Side-chain swaps in an antibody against an OmpR/PhoB-type domain

The target was an OmpR/PhoB-type domain-containing protein from Yersiniaceae, with this sequence: MENRLFGFLLDEGIQLDIANKRIMRYQAETPESAMYLRIVTLSDIQLRLLLLLLTNKPGDVILKNDIMMNMLSEDGKELLSSNQKLWYLMKVLRKKLSSIGMEEGFISNAYGVGYFVNAHNVSPIFI

The starting antibody Fv, numbered sequentially along each chain, was: VH: EVKLQESGPGLVAPSQSLSITCTVSGFSSNVNLVNWVRQPPGKGLEWLGMIVNDRSRLYNSALKSRLSISKDNSKSQVFLKMNSLQTDDTARYYCARPNIDGKFVIDAYWGQGTSVTVSS VL: DIELTQSPASLAVSLGQRATISCRASKSLFDEEYNYMFWYQQKPGQPPKLLIYLGSNLYSGVPDRFWGSGSGTDFTLNIHPVEEEDAATYYCQHTLEYQTTFGAGTKLEIK

Backbone model:
Amino acid sequence: MENRLFGFLLDEGIQLDIANKRIMRYQAETPESAMYLRIVTLSDIQLRLLLLLLTNKPGDVILKNDIMMNMLSEDGKELLSSNQKLWYLMKVLRKKLSSIGMEEGFISNAYGVGYFVNAHNVSPIFI
Amino acid sequence: EVKLQESGPGLVAPSQSLSITCTVSGFSSNVNLVNWVRQPPGKGLEWLGMIVNDRSRLYNSALKSRLSISKDNSKSQVFLKMNSLQTDDTARYYCARPNIDGKFVIDAYWGQGTSVTVSS
Amino acid sequence: DIELTQSPASLAVSLGQRATISCRASKSLFDEEYNYMFWYQQKPGQPPKLLIYLGSNLYSGVPDRFWGSGSGTDFTLNIHPVEEEDAATYYCQHTLEYQTTFGAGTKLEIK
């Protein structure tokens, strides 16, 4: 039986579920209420960006050009639109992470030259 | 209590090579995002380069042919090498390392610098 | 490469008055959401100290009599009221295009 990467356990008890393209977290409204699962769905390209960031060495910066070459090397894309596209994709991804309770600094910006995951927990989950 | 300590040769003859060590203490064993900056006497700051990660370095484009930056994570040290020194390379050489404020990396920690004089 | 032009090269300001230091970039420092402009203070015999990051954000521990303003190509550092300990040289810096460049510096003296 081969081990398959299910996803990642992240900060704040947030989990990435790769197959279903979602981030999720168990939460309770009050101490005595039942736990419920919060789910935020990611698009294909948002998931690819998040996976690229999570599979990079923790704390290591990925330069913007390296992100774009690994992510947006699909046919026919102009280099000029790549920087704007990366910025927008990063903005939306950060907003989704924040909406489920992720700390703002989870994806950090290094001087405008690149990004890195600045996290206490990034643990792969295999099934 | 992050501390940076630059150490270098002090006096170097023209045409020789400069080697300076930045030792980082009180922080992570990872010395990524360390910058090198120099300041000639009575003049302004000049960025030399940055060690970005294990593989990537950025260099001042005007000086790139003479510069090499490397590191030893196990010793928390970053190394600056500069070849073909001339008298106008006389300067105080600093290293700087990041802090994180929110989601941004900033150059919050600077060493005191080490003085290097290039003279025959 | 992006060039930074600081002005004036030096200025003298009376205690309690306002000092304004300009930094102009040869190309916009606005990259989608942020202005990649930084301000440093350096006193004689000391390393530089960060004052302002990303154009207008005050670094922790810096007095709020310092503030940065501007966008794109034109930026200012303001000090009001000026105090004796503000006598120093001030540098702007950008970090775009995989290069970091400092301005030439502005020396602030107290009259």

Every gain, loss and unchanged result described here, like every structure, was computed rather than measured.

We begin with heavy L33E and light T95I, whose joint predicted effect was negative. In the starting design, heavy L33 in CDR-H1 rested against target V61, and light T95 in CDR-L3 against target Y111. The variant could not be placed reliably on the target, so its contacts were unknown. A charge beside a hydrophobic valine may have been costly, as may the bulkier isoleucine, but neither swap was tested alone. The starting design remained the current lead.

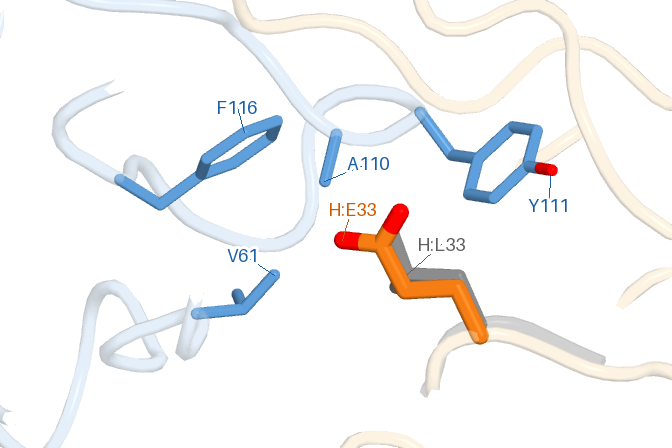
Heavy L33E laid onto the earlier pose, with the old side chain in gray, the new one in orange, and target V61, A110, Y111 and F116 in blue. Throughout, dashed lines are the polar contacts of just the one model drawn; the description keeps to bonds found in a majority of the models.

The second step, light Y34F in CDR-L1, was predicted to be harmless. Neither ring made a lasting contact with the target, which suggested that the tyrosine hydroxyl had been contributing little. The swap was not kept.

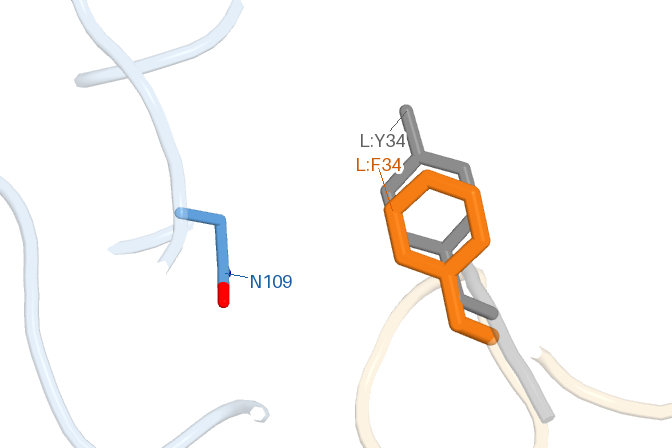
Light Y34F, shown with target N109.

Next came heavy N53S with light T100F, and predicted affinity increased greatly. In CDR-L3, light T100 had no stable contact, whereas the phenylalanine reached target Y111 and V113. In CDR-H2, the serine stayed against target D60 but gave up the asparagine's hydrogen bond to the backbone of target V61. Heavy D54 also gained a backbone hydrogen bond to target D60, while heavy V105 stopped packing against target N109.

An aromatic ring covering a tyrosine and a valine was an appealing explanation, although the credit could not be divided between the swaps. Both entered the current lead.

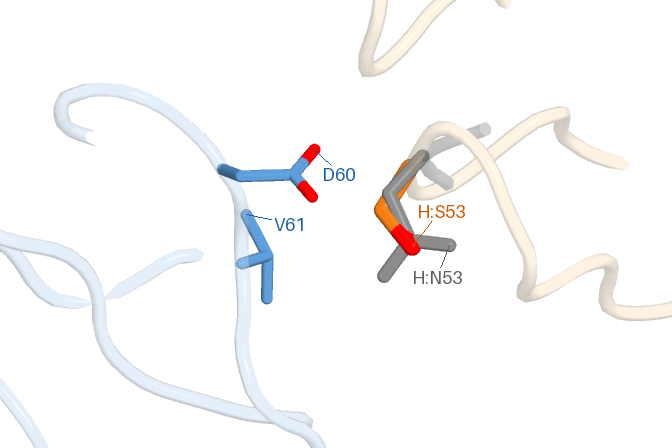
Heavy N53S, shown with target D60 and V61.

With light Y98D, the modelled interface deteriorated. In the current lead, this CDR-L3 tyrosine lay across target L63, N65 and V113, hydrogen bonding to both the side chain and the backbone of that asparagine. Aspartate only grazed target V113. It was probably too short to span the site and poorly suited to its hydrophobic parts, and the tyrosine stayed.

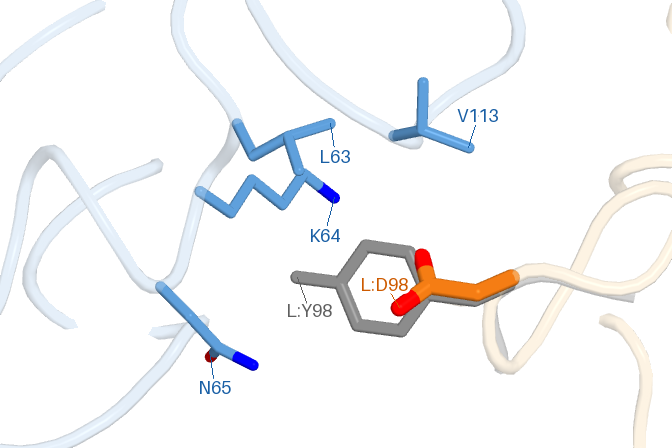
Light Y98D, with target L63, K64, N65 and V113.

The fifth step, light T95P/Y98F, had a strongly negative predicted effect. Proline still touched target Y111, but lacked the threonine's hydrogen bond to that residue's backbone. Phenylalanine likewise still covered target L63, N65 and V113, but lost the hydrogen bonds to N65. Elsewhere, heavy K103 came away from target E104, and light F100 from target V113.

Both swapped positions thus kept their packing and lost their polar contacts, suggesting that covering this surface was not enough. Proline may also have strained CDR-L3. The pair was discarded.

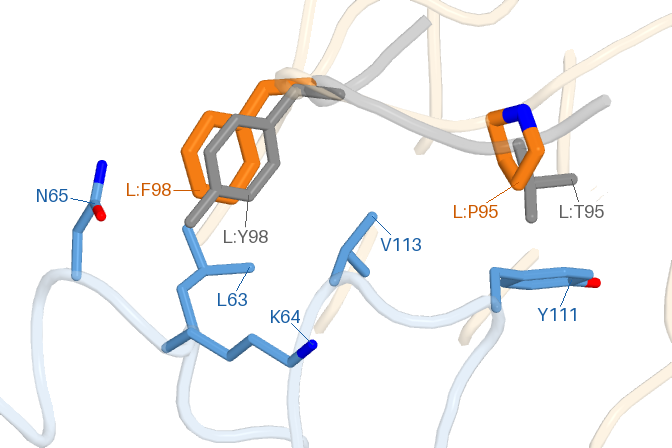
Light T95P/Y98F, with target L63, N65, Y111 and V113.

Heavy K103R, in CDR-H3, was predicted to be helpful. The lysine had leaned on target E104 and shared a backbone hydrogen bond with target N109, while sitting near the like charge of target R94. Arginine settled on no consistent partner, and heavy L33 lost its contact with target A110. These contacts did not explain the gain, but the arginine was carried forward.

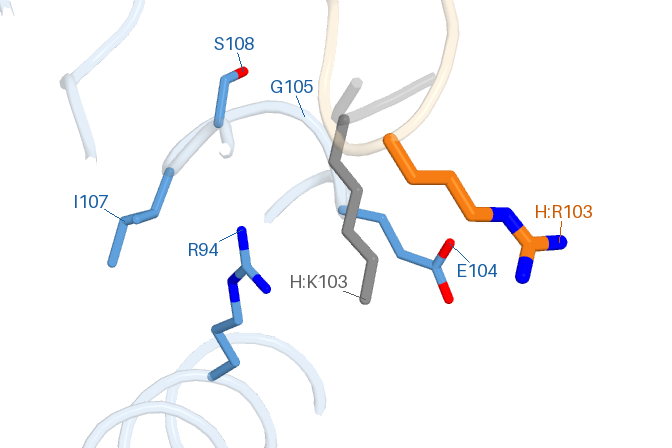
Heavy K103R, with target R94, E104, G105, I107 and S108.

In the seventh step, light F38L, predicted affinity decreased. This CDR-L1 phenylalanine had met target Y111, and leucine no longer held that contact. Hydrogen bonds disappeared from light Y36 to target N109, from light T95 to the backbone of target Y111, and from light Y98 to the backbone of target N65, although light T95 found a backbone bond with target G112. The ring may have helped to position its neighbours. The current lead was unchanged.

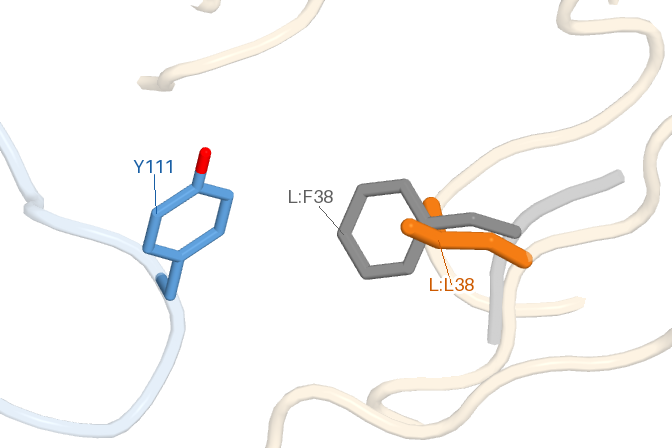
Light F38L, shown with target Y111.

Heavy L58I together with light F38V left predicted affinity about the same. Heavy L58 in CDR-H2 had touched target V113, light F38 had touched target Y111, and neither replacement kept a contact. Light Y36 and T95 changed their bonds as in the previous step, and heavy S56 left target L63. In return, heavy L33 regained target A110 and heavy N35 formed a hydrogen bond to target Y111.

So losing the ring at light 38 did not always carry a net cost. Perhaps the new contacts compensated, or perhaps it mattered that light Y98 kept its bonds this time. Neither swap was adopted.

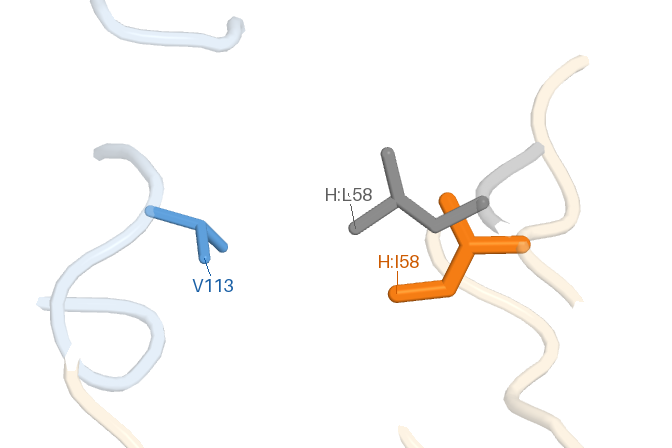
Heavy L58I, shown with target V113.

The predicted effect of light Y34E was neutral. The tyrosine had only brushed target N109, and glutamate found no regular partner. A salt bridge between light D31 and target K64 was lost, while heavy N30 gained a hydrogen bond to target K57. Having tolerated both phenylalanine and glutamate, this position looked peripheral, and it was left as tyrosine.

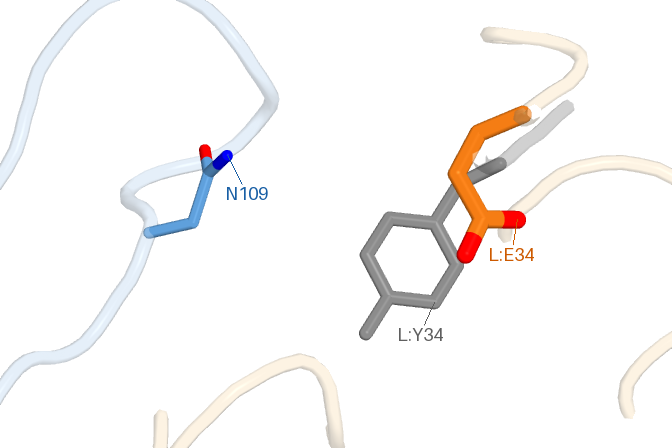
Light Y34E, shown with target N109.

The tenth step, heavy G102A/V105L in CDR-H3, was predicted to make little difference. Valine had touched target Y111, and the longer leucine added target A110 and F116, along with a backbone hydrogen bond to target N109. Alanine, however, lost the glycine's backbone bonds to target S108 and N109 and merely skimmed target G105. Heavy R103 picked up target S108, while heavy D54 lost its bond to target D60 and heavy S56 its contact with target L63. Gains and losses apparently cancelled, and the current lead stood.

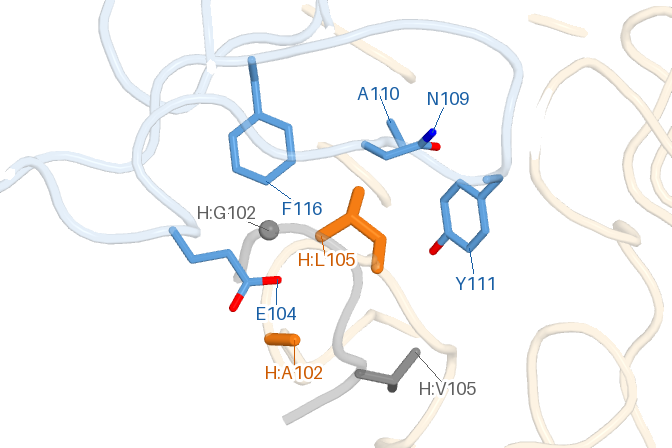
Heavy G102A/V105L, with the old binder laid onto the new pose beside target E104, N109, A110, Y111 and F116.

In the same loop, heavy I100Q/G102Q was predicted to be harmful. Isoleucine had nestled against the rings of target Y111 and F116, whereas glutamine made only glancing contact with target N118. The glutamine at heavy 102 kept the backbone bond to target S108 but lost the one to target N109. Trading a hydrophobic side chain for a polar amide beside aromatic rings was a plausible cause, though not an isolated one. Both swaps were dropped.

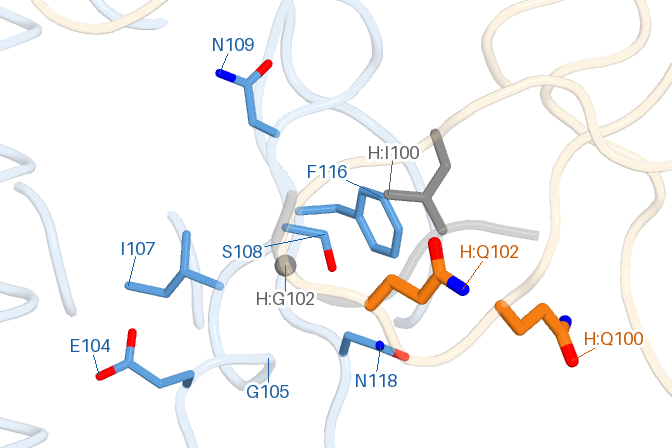
Heavy I100Q/G102Q, with target S108, N109, F116 and N118.

Predicted affinity decreased with light F38D/Y98N. Aspartate did not maintain the phenylalanine's contact with target Y111. Asparagine scarcely reached target V113, giving up the tyrosine's packing and its hydrogen bonds to target N65. This agreed with the earlier suggestion that a short polar residue could not stand in for light Y98, although either swap could have contributed. The current lead kept both rings.

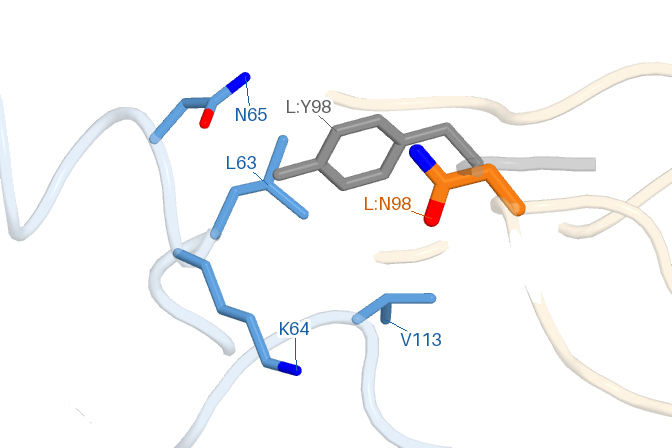
Light Y98N, with target L63, K64, N65 and V113.

When heavy L33A was combined with light L96V, the modelled interface improved. Alanine gave up the leucine's contact with target V61, and light 96 in CDR-L3 had no persistent contact before or after. The gains appeared nearby in CDR-H1: heavy N30 hydrogen bonded to target N118, heavy V31 met target F116, and heavy N32 bonded to the backbone of target P58. A smaller residue at heavy 33 may have let the loop settle closer, though an indirect effect of the light swap could not be excluded. Both were carried forward.

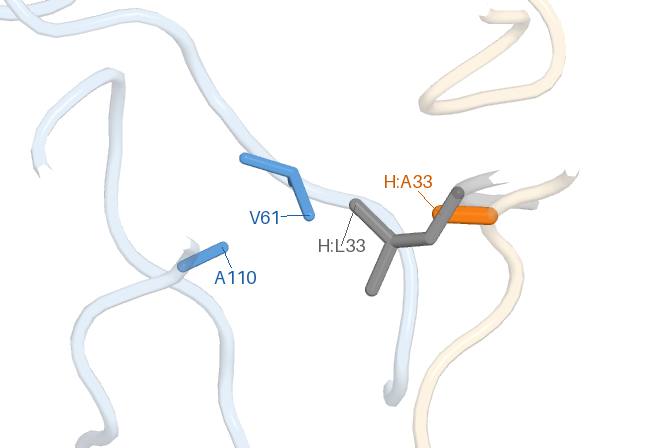
Heavy L33A, shown with target V61 and A110.

Light E33D, in CDR-L1, had essentially no predicted effect. The shorter acid still lay against target W87 but no longer hydrogen bonded to it. Light E32 exchanged its contact with target Q84 for a salt bridge to target K64, and light Y36 lost its bond to target N109. The new salt bridge may have offset these losses. The glutamate was retained.

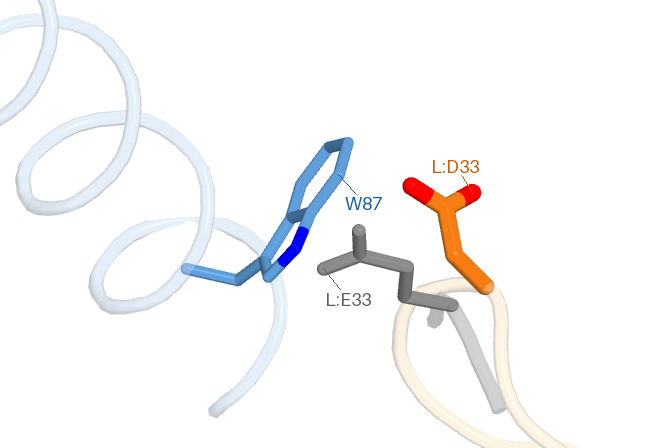
Light E33D, shown with target W87.

For light Y36L, the predicted effect was negative. This CDR-L1 tyrosine had covered target Y111 and G112 and hydrogen bonded to target N109. Leucine made only faint contact with the first two, and heavy L58 slipped off target V113. Since the hydrogen bond had also vanished in neutral steps, the loss of the broad, flat ring seemed the likelier cause. The swap was set aside.

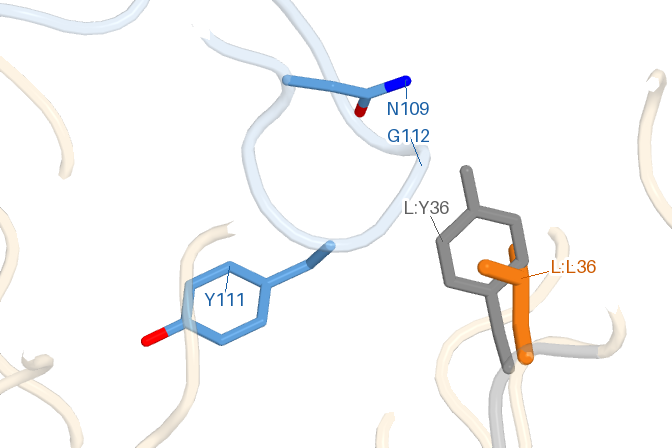
Light Y36L, with target N109, Y111 and G112.

The best design overall therefore carried heavy L33A/N53S/K103R and light L96V/T100F. Its interface was modelled with confidence, and its predicted affinity was far above that of the start. Its sequence was: VH: EVKLQESGPGLVAPSQSLSITCTVSGFSSNVNAVNWVRQPPGKGLEWLGMIVSDRSRLYNSALKSRLSISKDNSKSQVFLKMNSLQTDDTARYYCARPNIDGRFVIDAYWGQGTSVTVSS VL: DIELTQSPASLAVSLGQRATISCRASKSLFDEEYNYMFWYQQKPGQPPKLLIYLGSNLYSGVPDRFWGSGSGTDFTLNIHPVEEEDAATYYCQHTVEYQFTFGAGTKLEIK

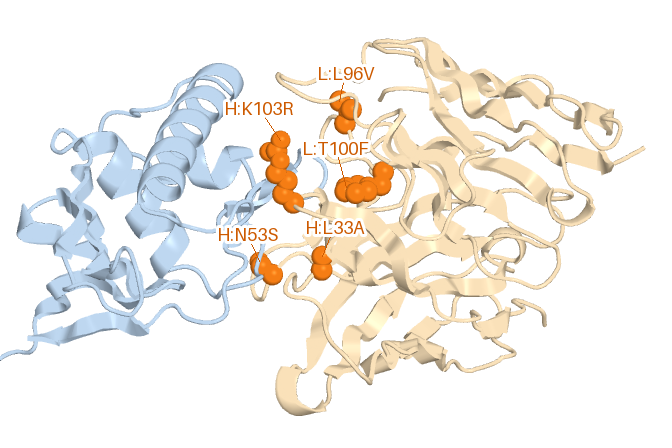
The whole final complex, with the target in pale blue, the binder in pale orange, and the side chains that differ from the start as orange spheres.

So what did this target want from a binder? The predictions favored aromatic and aliphatic side chains around target Y111, V113 and F116, supplied by light Y36 and F100 and by heavy I100 and V105. They favored hydrogen bonds alongside that packing, from light T95 and heavy D107 to target Y111, and especially from a tyrosine at light 98 long enough to cover target L63 and bond to target N65.

Toward the edges, they favored small residues at heavy 33 and 53, each gained only as part of a pair, with CDR-H1 and CDR-H2 lying along target P58 to V61. They also preferred arginine at heavy 103, which in the final model formed a salt bridge with target E104, while the acids at heavy 54 and light 31 paired with target K57 and K64.

Light 34 tolerated change, and light 33 accepted either acid. The changes to avoid, on these predictions, were shortening the tyrosines at light 36 and 98 and placing leucine at light 38. Paired swaps also argued against stripping the hydrogen bonds from CDR-L3, and against polar or charged replacements at heavy 33 and 100, beside the target's hydrophobic surface.